# Reading a Nanobody Interface on a Fascin-Domain Protein, One Substitution at a Time

The target is a fascin domain-containing protein from *Photorhabdus*; the sequence shown may be one domain of it. The binder is a nanobody, whose three CDR loops do most of the touching. Every structure and every effect on binding described here was computed, and none was measured in a laboratory.

The site poses a mixed chemical problem. Target residues V21, L23, V26, Y28 and V32 offer a largely greasy surface on strands, but E30 places a negative charge among them, and R67, T68 and S34 add polar character at the edges. A binder must cover the grease without stranding the charge.

Target sequence: MGLPNITIALQADNNLYLSRVDLAGVQYIEAVKSAIDIYSRYKLIQLGTNKIALLADNGLYLSRITRTGGDYIEAAKSSIDVYSTFTVEDVM

Starting nanobody: QVQLVESGGGLVQAGGSLRLSCAASGSISNILNMGWYRQAPGKQRELVAAIIRGGNTVYADSVKGRFTISRDNAKNTVYLQMNSLKPGDTAVYYCNLIKRLRGDLDDYWGQGTQVTVSS

The two are predicted to dock like this:
């Protein structure tokens, strides 16, 4: 039982918020903001038991995208697919 | 504080070539990207080319196949090789650097270098 359509921010272990960052048109997610702004707010979409998607301010879903140098999280997908679906695990 | 110094602009005939350089100095740790934008009179500034996370390159569609961006990490310098120049490439070219600093991003721009392509 979740709260559909809630908006969240995600604070990393370094006390910085995950934020959409535009690097030459590529929309990376970086733990870089000390305060919540429009680029660090995400709509939480519950997809079932322990599965979610995250919708960024640009209307695109956070997704794993493979590029030179590795895999990155980008606000890049207009629809939810396997690369934009995240599993939430209770590790405590 | 970051300083960006562009060089290599000038007047060139259509079909010719130029090589732009941008050297970064000062507090240059944690660079996320370096690249080139251009602005012609009466137009918005537009991306030309950039080197971003992981060494990936991005090019505007209008310059793909003609322009090549490269970077010398030891000198913190980015280059733009511009071949097969067209009059539509006439613009002021600006070097851009984005770096991470203290819970935010810093965005730096050079003063610009004029490229004029005559027909």
């Amino acid at each position: 039982m979740g709260l559909p359509n809630i908006t969240i921010a995600l604070q990393a272990d370094n006390n910085l918020y995950l934020s959409r960052v535009d690097l030459a048109g590529v929309q990376y997610i970086e733990a870089v903001k000390s305060a919540i702004d429009i680029y660090s707010r995400y709509k939480l979409i519950q997809l079932g038991t322990n599965k979610i998607a995250l919708l960024a301010d640009n209307g695109l879903y956070l997704s794993r995208i493979t590029r030179t140098g590795g895999d990155y999280i980008e606000a890049a997908k207009s629809s939810i697919d396997v690369y934009s679906t995240f599993t939430v695990e209770d590790v405590m | 504080q970051v300083q960006l110094v562009e060089s290599g602009g000038g007047l060139v005939q259509a079909g010719g070539s130029l090589r732009l350089s941008c050297a970064a100095s000062g507090s240059i740790s944690n660079i996320l990207n370096m690249g080139w934008y251009r602005q012609a009179p009466g137009k918005q500034r537009e991306l030309v080319a950039a080197i971003i996370r992981g060494g990936n390159t991005v090019y505007a569609d209008s310059v793909k196949g003609r322009f090549t961006i490269s970077r010398d990490n030891a000198k913190n310098t980015v280059y733009l090789q511009m071949n097969s120049l067209k009059p539509g490439d006439t613009a002021v070219y600006y070097c851009n650097l984005i770096k991470r600093l203290r819970g935010d991003l810093d965005d730096y721009w050079g003063q610009g270098t004029q490229v004029t392509v005559s027909s």

In the starting model, I52 (CDR2), I98 (CDR3) and L32 (CDR1) packed on the target's L23, while R53 (CDR2) formed a salt bridge with E30. N56 (CDR2) hydrogen-bonded to T68, and the CDR3 backbone paired with V32 and S34. Each variant was built on the current lead, which changed only when a variant was predicted to bind better.

## 1. D104G + D107E

Benchmarked against the current lead, the D104G + D107E variant was predicted to rank equally for binding. Both positions are in CDR3. D104 had met the target's V32 through its backbone, and G104 kept that hydrogen bond, which probably explains the tolerance: no side chain was needed for it. Residue 107 had no steady target contact before or after.

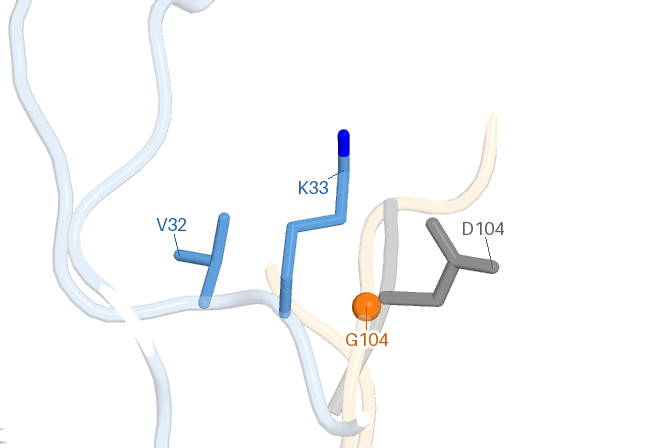
The D104G substitution near target residues V32 and K33, with the old side chain in gray, the new one in orange and the target in blue. Throughout, dashed lines are the polar contacts of just the one model drawn; the discussion ignores those that don't recur across predictions.

## 2. N56P + G103L

The takeaway for N56P + G103L: predicted binding deteriorated badly. N56 in CDR2 had packed on the target's R67 and T68 and hydrogen-bonded to T68; G103 in CDR3 had paired backbone to backbone with S34. The model settled on no reliable placement for the variant, so its new contacts are unknown. Proline's side chain cannot hydrogen-bond as asparagine's does, a likely part of the loss.

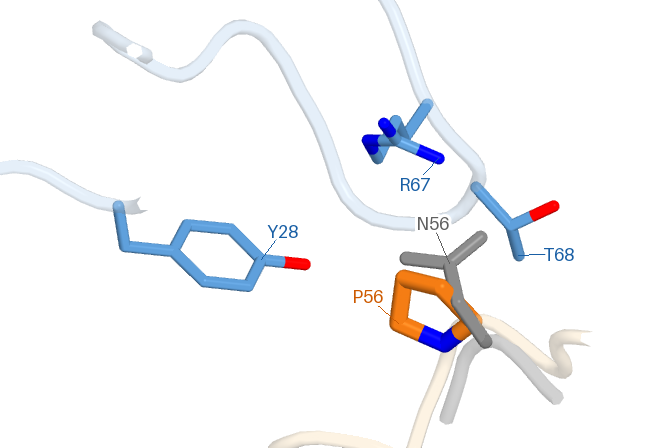
The N56P substitution beside target residues Y28, R67 and T68.

## 3. L32F + G54S

Once L32F + G54S was introduced, the predicted interaction between binder and target weakened greatly. L32 (CDR1) had packed on the target's L23, and G54 (CDR2) had lightly approached T68, G69 and Y72. No dependable pose emerged, so the contacts cannot say which substitution did the harm. One possibility is that the space around G54 is too tight for even a small side chain.

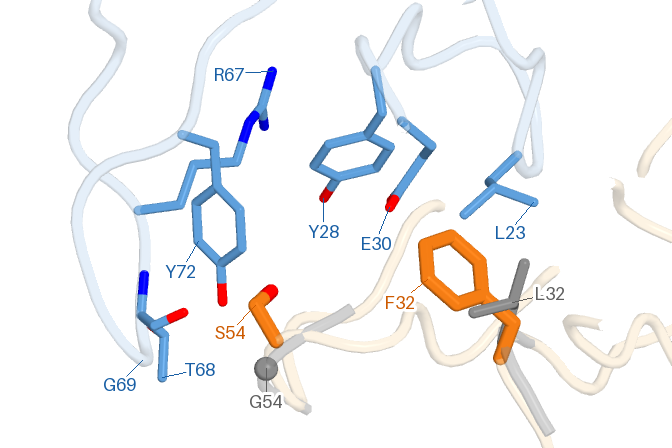
L32F and G54S, laid onto the earlier design's pose, near target residues L23, Y28, E30, R67, T68, G69 and Y72.

## 4. N56W + G103Y

With N56W + G103Y made in this binder, binding to the target was predicted to go down. Tryptophan replaced the asparagine that had hydrogen-bonded to T68, and tyrosine replaced the glycine whose backbone had met S34. The variant's interface was not reliably modelled. Both new side chains are far larger than the old ones, so crowding is a plausible cause, though the two effects cannot be separated.

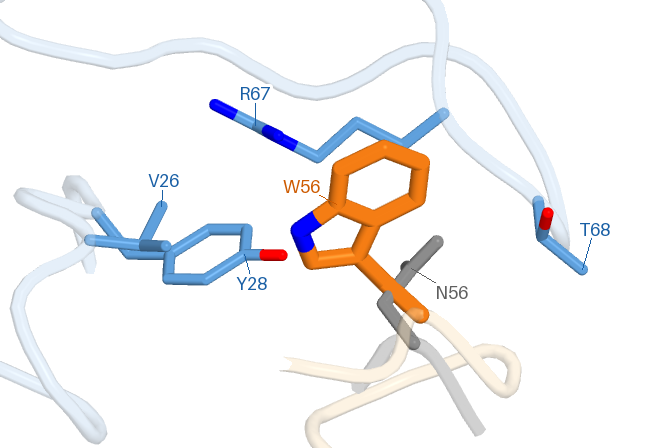
The N56W substitution beside target residues V26, Y28, R67 and T68.

## 5. R53N + D104L

R53N + D104L rendered the binder much less potent at binding the target, by prediction. R53 in CDR2 had packed on the target's L23, Y28 and Y72 while its positive charge paired with E30. Asparagine is shorter and neutral, so it could not replace that salt bridge. D104L, in CDR3, may also have contributed; the variant's own contacts were not resolved.

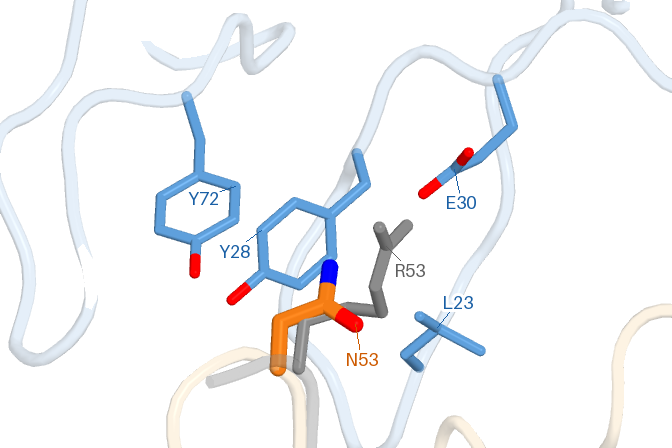
The R53N substitution facing target residues L23, Y28, E30 and Y72.

## 6. R100Y + G103V

Computed R100Y + G103V against the current lead; the predicted outcome was negative for binding. Both residues are in CDR3. R100 had hydrogen-bonded to the backbone of the target's A31 and packed on V32, while G103 had paired with S34 through its backbone. With no trustworthy pose for the variant, blame cannot be assigned, though valine adds bulk where glycine had none.

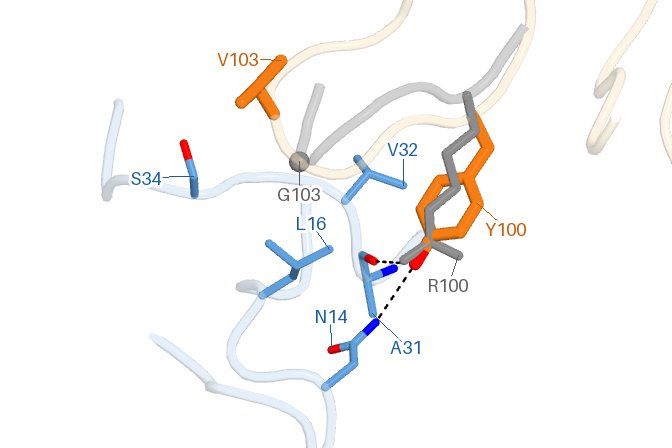
R100Y and G103V near target residues N14, L16, A31, V32 and S34.

## 7. N33Y + I52L

Benchmarked against the current lead, the N33Y + I52L variant was predicted to rank lower for binding. N33 (CDR1) had only grazed the target's L23 and A24, whereas I52 (CDR2) had packed on L23, V26 and Y28. Leucine is as greasy as isoleucine but differently shaped, so a poorer fit is possible. The bulk of Y33 is an equally reasonable suspect, and the model gave no firm contacts to decide between them.

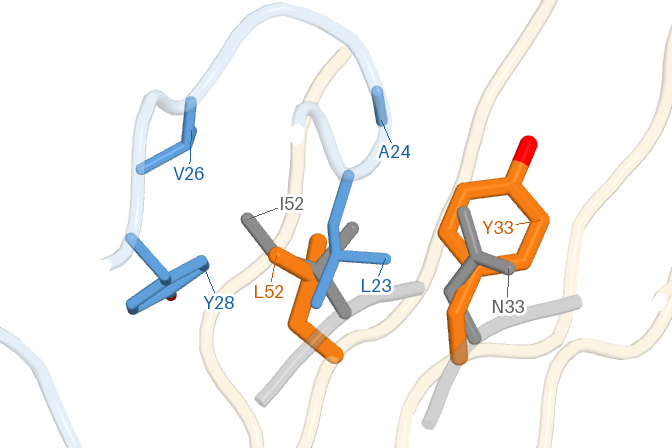
I52L and N33Y near target residues L23, A24, V26 and Y28.

## 8. L32F + N56L + V58I

The takeaway for L32F + N56L + V58I: predicted binding held steady. F32 still packed on the target's L23 and now reached E30 and V32. L56 lost the hydrogen bonds to T68 but still packed on it, and I58 (CDR2) stayed on A24 as V58 had. In CDR3, the D104 side chain gained hydrogen bonds to S34, while R100 lost its bond to A31, and the backbone pairings of G103 and D104 disappeared. The gains and losses may simply have offset one another.

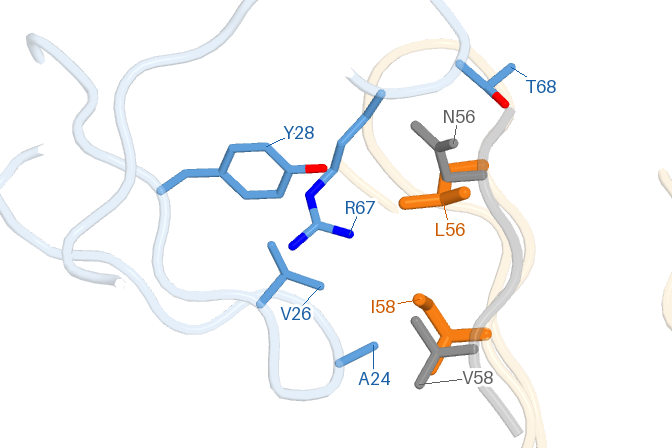
N56L and V58I near target residues A24, V26, Y28, R67 and T68.

## 9. I52W + R100V

Once I52W + R100V was introduced, the predicted interaction between binder and target weakened greatly. I52 had sat against the target's L23, V26 and Y28, and R100 against V32 with a hydrogen bond to A31's backbone. Tryptophan may be too large for the space isoleucine filled, and valine cannot make arginine's side-chain hydrogen bond. The new interface was too uncertain to apportion the loss.

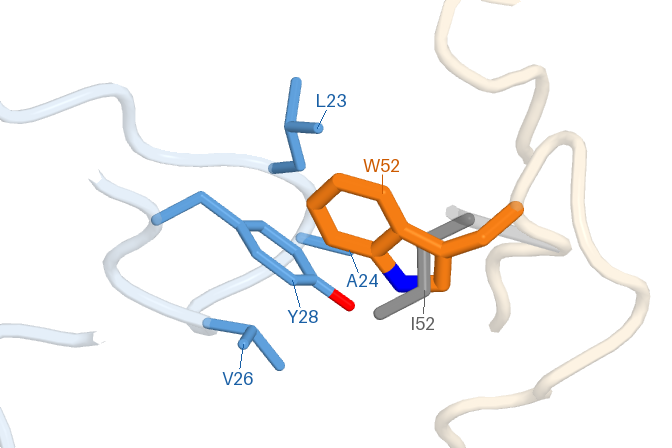
I52W, laid onto the earlier design's pose, near target residues L23, A24, V26 and Y28.

## 10. I52T + R53G + R100S

With I52T + R53G + R100S made in this binder, binding to the target was predicted to go down. Threonine is more polar than the isoleucine that had covered L23, V26 and Y28. Glycine removed the side chain that had paired with the target's E30, and serine shortened the one that had reached A31 and V32. Lost greasy contact and lost charge are both likely factors, but the pose was unreliable.

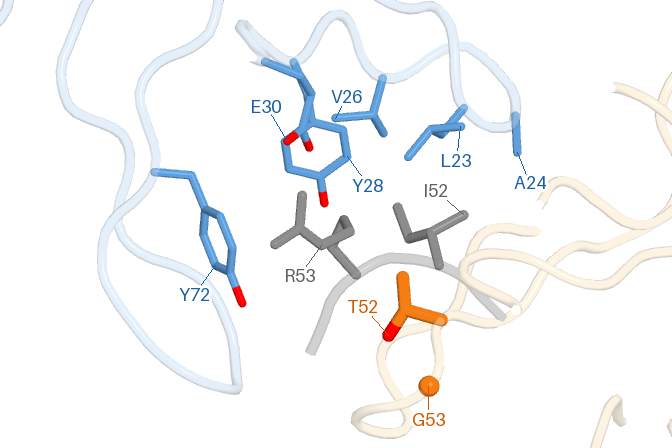
I52T and R53G, laid onto the earlier design's pose, near target residues L23, A24, V26, Y28, E30 and Y72.

## 11. I52Y + R53Y + G54N

I52Y + R53Y + G54N rendered the binder much less potent at binding the target, by prediction. All three neighbors are in CDR2. Tyrosine at 53 could still have packed on aromatic Y28 or Y72, but it lacks the positive charge that had answered E30. Y52 and N54 added bulk beside it. No confident arrangement was found, so their shares remain unknown.

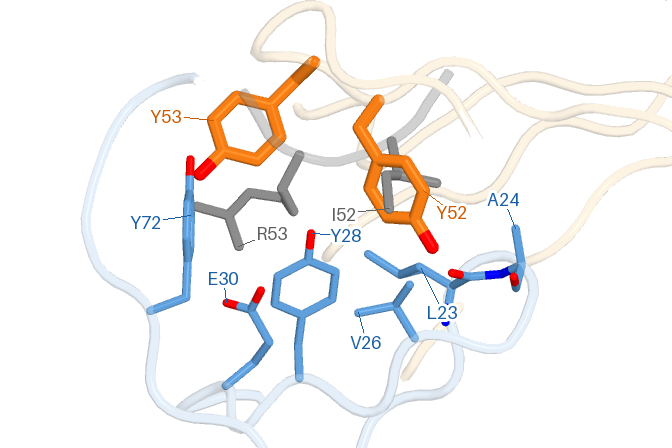
R53Y and I52Y, laid onto the earlier design's pose, near target residues L23, A24, V26, Y28, E30 and Y72.

## 12. N56E + L105M

Computed N56E + L105M against the current lead; the predicted outcome was negative for binding. N56 had bonded to T68 and packed on R67, and L105 (CDR3) had packed on the target's V21. A negative glutamate near positive R67 might have been expected to help, so simple charge matching does not explain this result, and the unresolved pose offers no alternative.

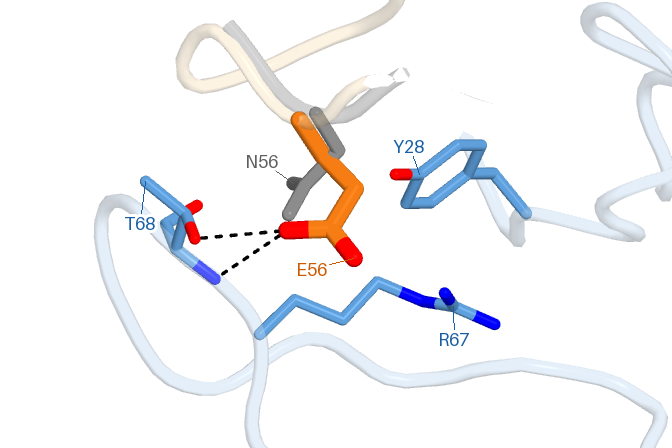
The N56E substitution beside target residues Y28, R67 and T68.

## 13. N33L + R100Y + D104G

Benchmarked against the current lead, the N33L + R100Y + D104G variant was predicted to rank higher for binding. L33 packed on the target's L23 and A24, which N33 had only grazed. Y100 gave up R100's bond to A31 but packed on L16 and V32. G104 kept its backbone pairing with V32, although G103 lost its own with S34. Added greasy contact probably helped, but the credit is shared. All three substitutions were carried into the new lead.

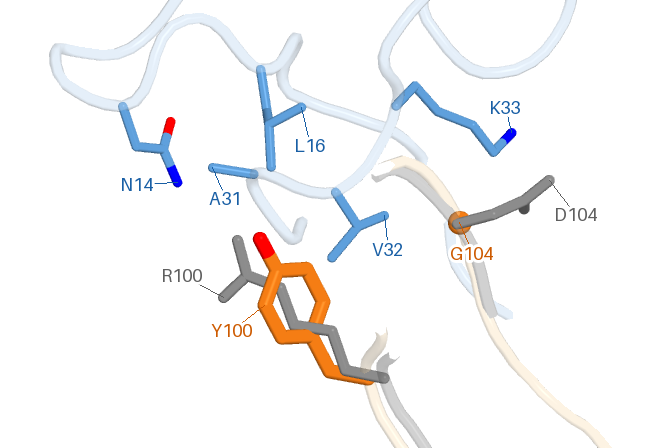
R100Y and D104G near target residues N14, L16, A31, V32 and K33.

## 14. R53I + Y100R + L105K

The takeaway for R53I + Y100R + L105K: predicted binding deteriorated. I53 still packed on L23 and Y28 but lost Y72 and the salt bridge with E30. R100 picked up a salt bridge with E30 instead, and K105 exchanged greasy contact with V21 for a hydrogen bond to D22's backbone. Moving the positive charge to position 100 evidently did not compensate for the combined changes.

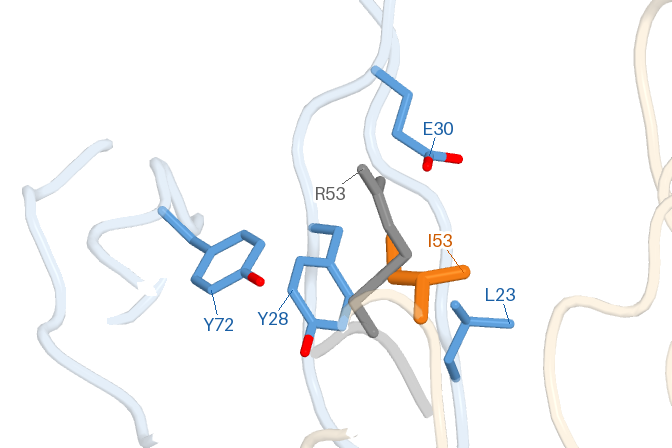
The R53I substitution facing target residues L23, Y28, E30 and Y72.

## 15. L101S + D106E

Once L101S + D106E was introduced, the predicted interaction between binder and target strengthened greatly. Neither CDR3 residue had held a steady contact, and afterwards S101 only brushed L16. The visible changes lay nearby: L105 now packed on V32 and paired with its backbone, and G103's backbone bonded to S34, while Y100 lost L16 and N56 lost R67. An indirect effect on the loop is possible, but the contacts do not explain so large a gain. Both substitutions joined the lead.

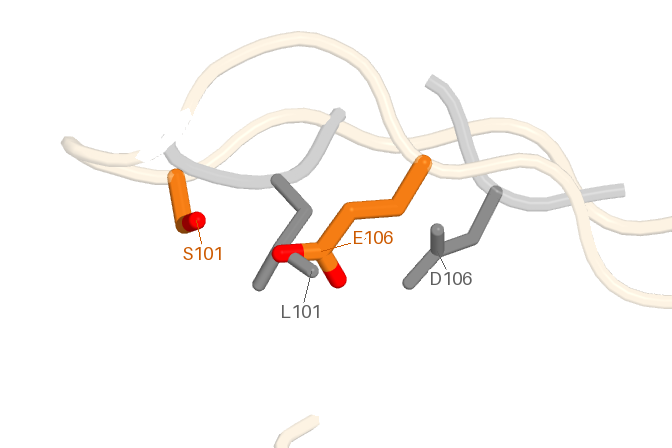
L101S and D106E in CDR3, with no target residue close enough to be drawn.

## 16. N56M + D107E

With N56M + D107E made in this binder, binding to the target was predicted to go up. M56 gave up N56's hydrogen bonds to T68 but packed on both R67 and T68. Methionine's long, nonpolar side chain probably suits that broader packing. E107, like D107, touched nothing steadily. Both substitutions entered the new lead.

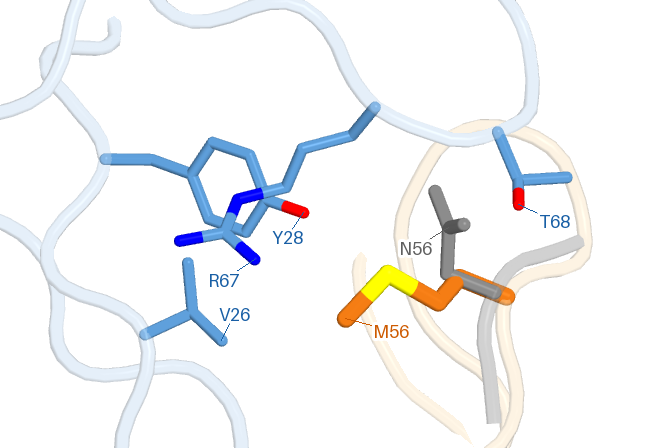
The N56M substitution beside target residues V26, Y28, R67 and T68.

## 17. G54Y + Y100R

G54Y + Y100R rendered the binder much less potent at binding the target, by prediction. In the current lead, G54 hydrogen-bonded to Y72 through its backbone; Y54 packed on G69 and Y72 instead. R100 kept V32 and regained the bond to A31's backbone. Elsewhere, M56 lost T68, and the backbone bonds from G103 to S34 and L105 to V32 vanished. The bulky Y54 may have disturbed the fit.

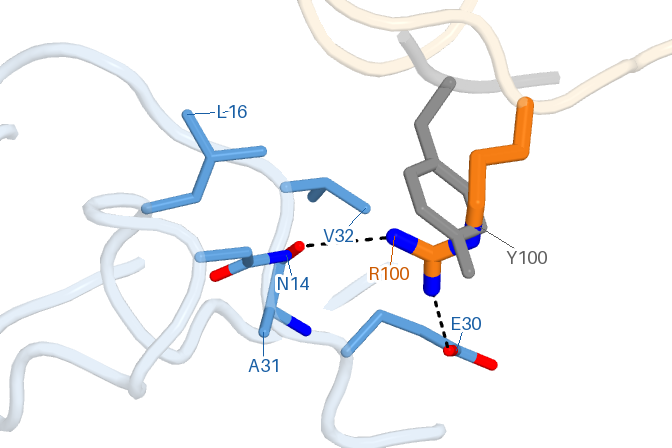
The Y100R substitution near target residues N14, L16, E30, A31 and V32.

## 18. A50L + V58L + G103P

Computed A50L + V58L + G103P against the current lead; the predicted outcome was strongly negative for binding. A50 and V58, both in CDR2, had lain near the target's A24, and G103's backbone had bonded to S34. Proline has no backbone N–H to offer and is rigid, while the two leucines add bulk. Any of these could matter, and the model gave no settled pose to choose among them.

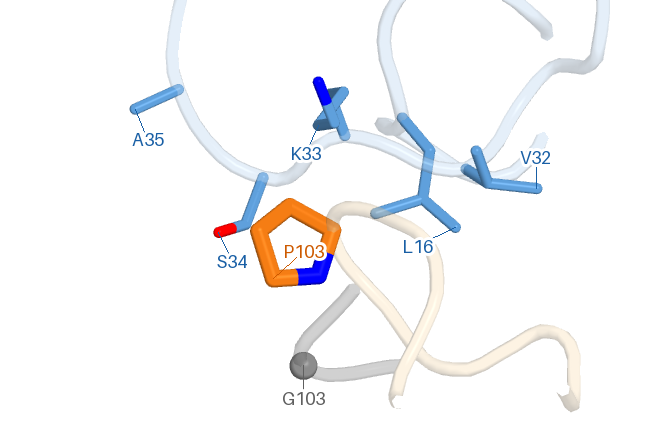
G103P, laid onto the earlier design's pose, near target residues L16, V32, K33, S34 and A35.

## The best design and what this target wants

The overall best was the variant from section 16, carrying N33L, N56M, R100Y, L101S, D104G, D106E and D107E. It was predicted to bind far better than the starting nanobody.

Final nanobody: QVQLVESGGGLVQAGGSLRLSCAASGSISNILLMGWYRQAPGKQRELVAAIIRGGMTVYADSVKGRFTISRDNAKNTVYLQMNSLKPGDTAVYYCNLIKYSRGGLEEYWGQGTQVTVSS

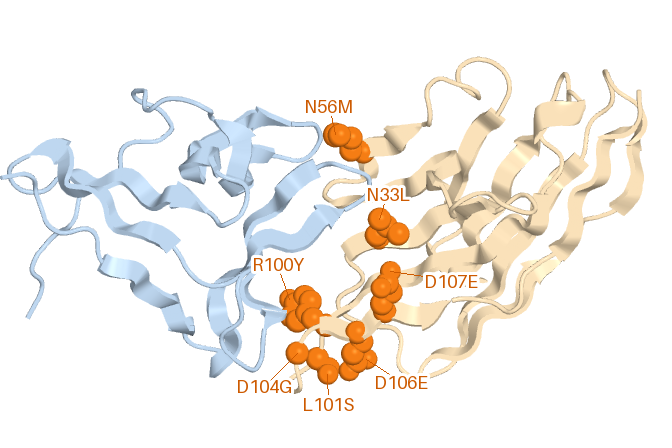
The whole final complex, with the target in pale blue, the binder in pale orange and the side chains that differ from the start as orange spheres.

The predictions favor a greasy center with one well-placed positive charge. Binder position 52 wants isoleucine against L23, V26 and Y28: leucine, tryptophan, threonine and tyrosine all came with losses, though never alone. Position 53 wants arginine, which packs on the same surface and answers E30; every neutral replacement accompanied a decline. Position 33 appears to welcome leucine, while L32, L47, V58 and I98 complete the nonpolar cover over L23 and A24.

At position 56, a flexible nonpolar side chain looks best. Methionine was in a winning pair and leucine in a neutral trio, while proline, tryptophan and glutamate appeared only in losing combinations. Position 100 tolerates tyrosine in the right company, and position 105 favors leucine, which covers V21 and V32.

The predictions also favor leaving G54 and G103 as glycine, since every side chain tried there arrived with a loss, though always beside other changes. Position 104 accepts glycine. The benefit of L101S + D106E remains unexplained, a reminder that residues without direct contacts can still matter to a prediction.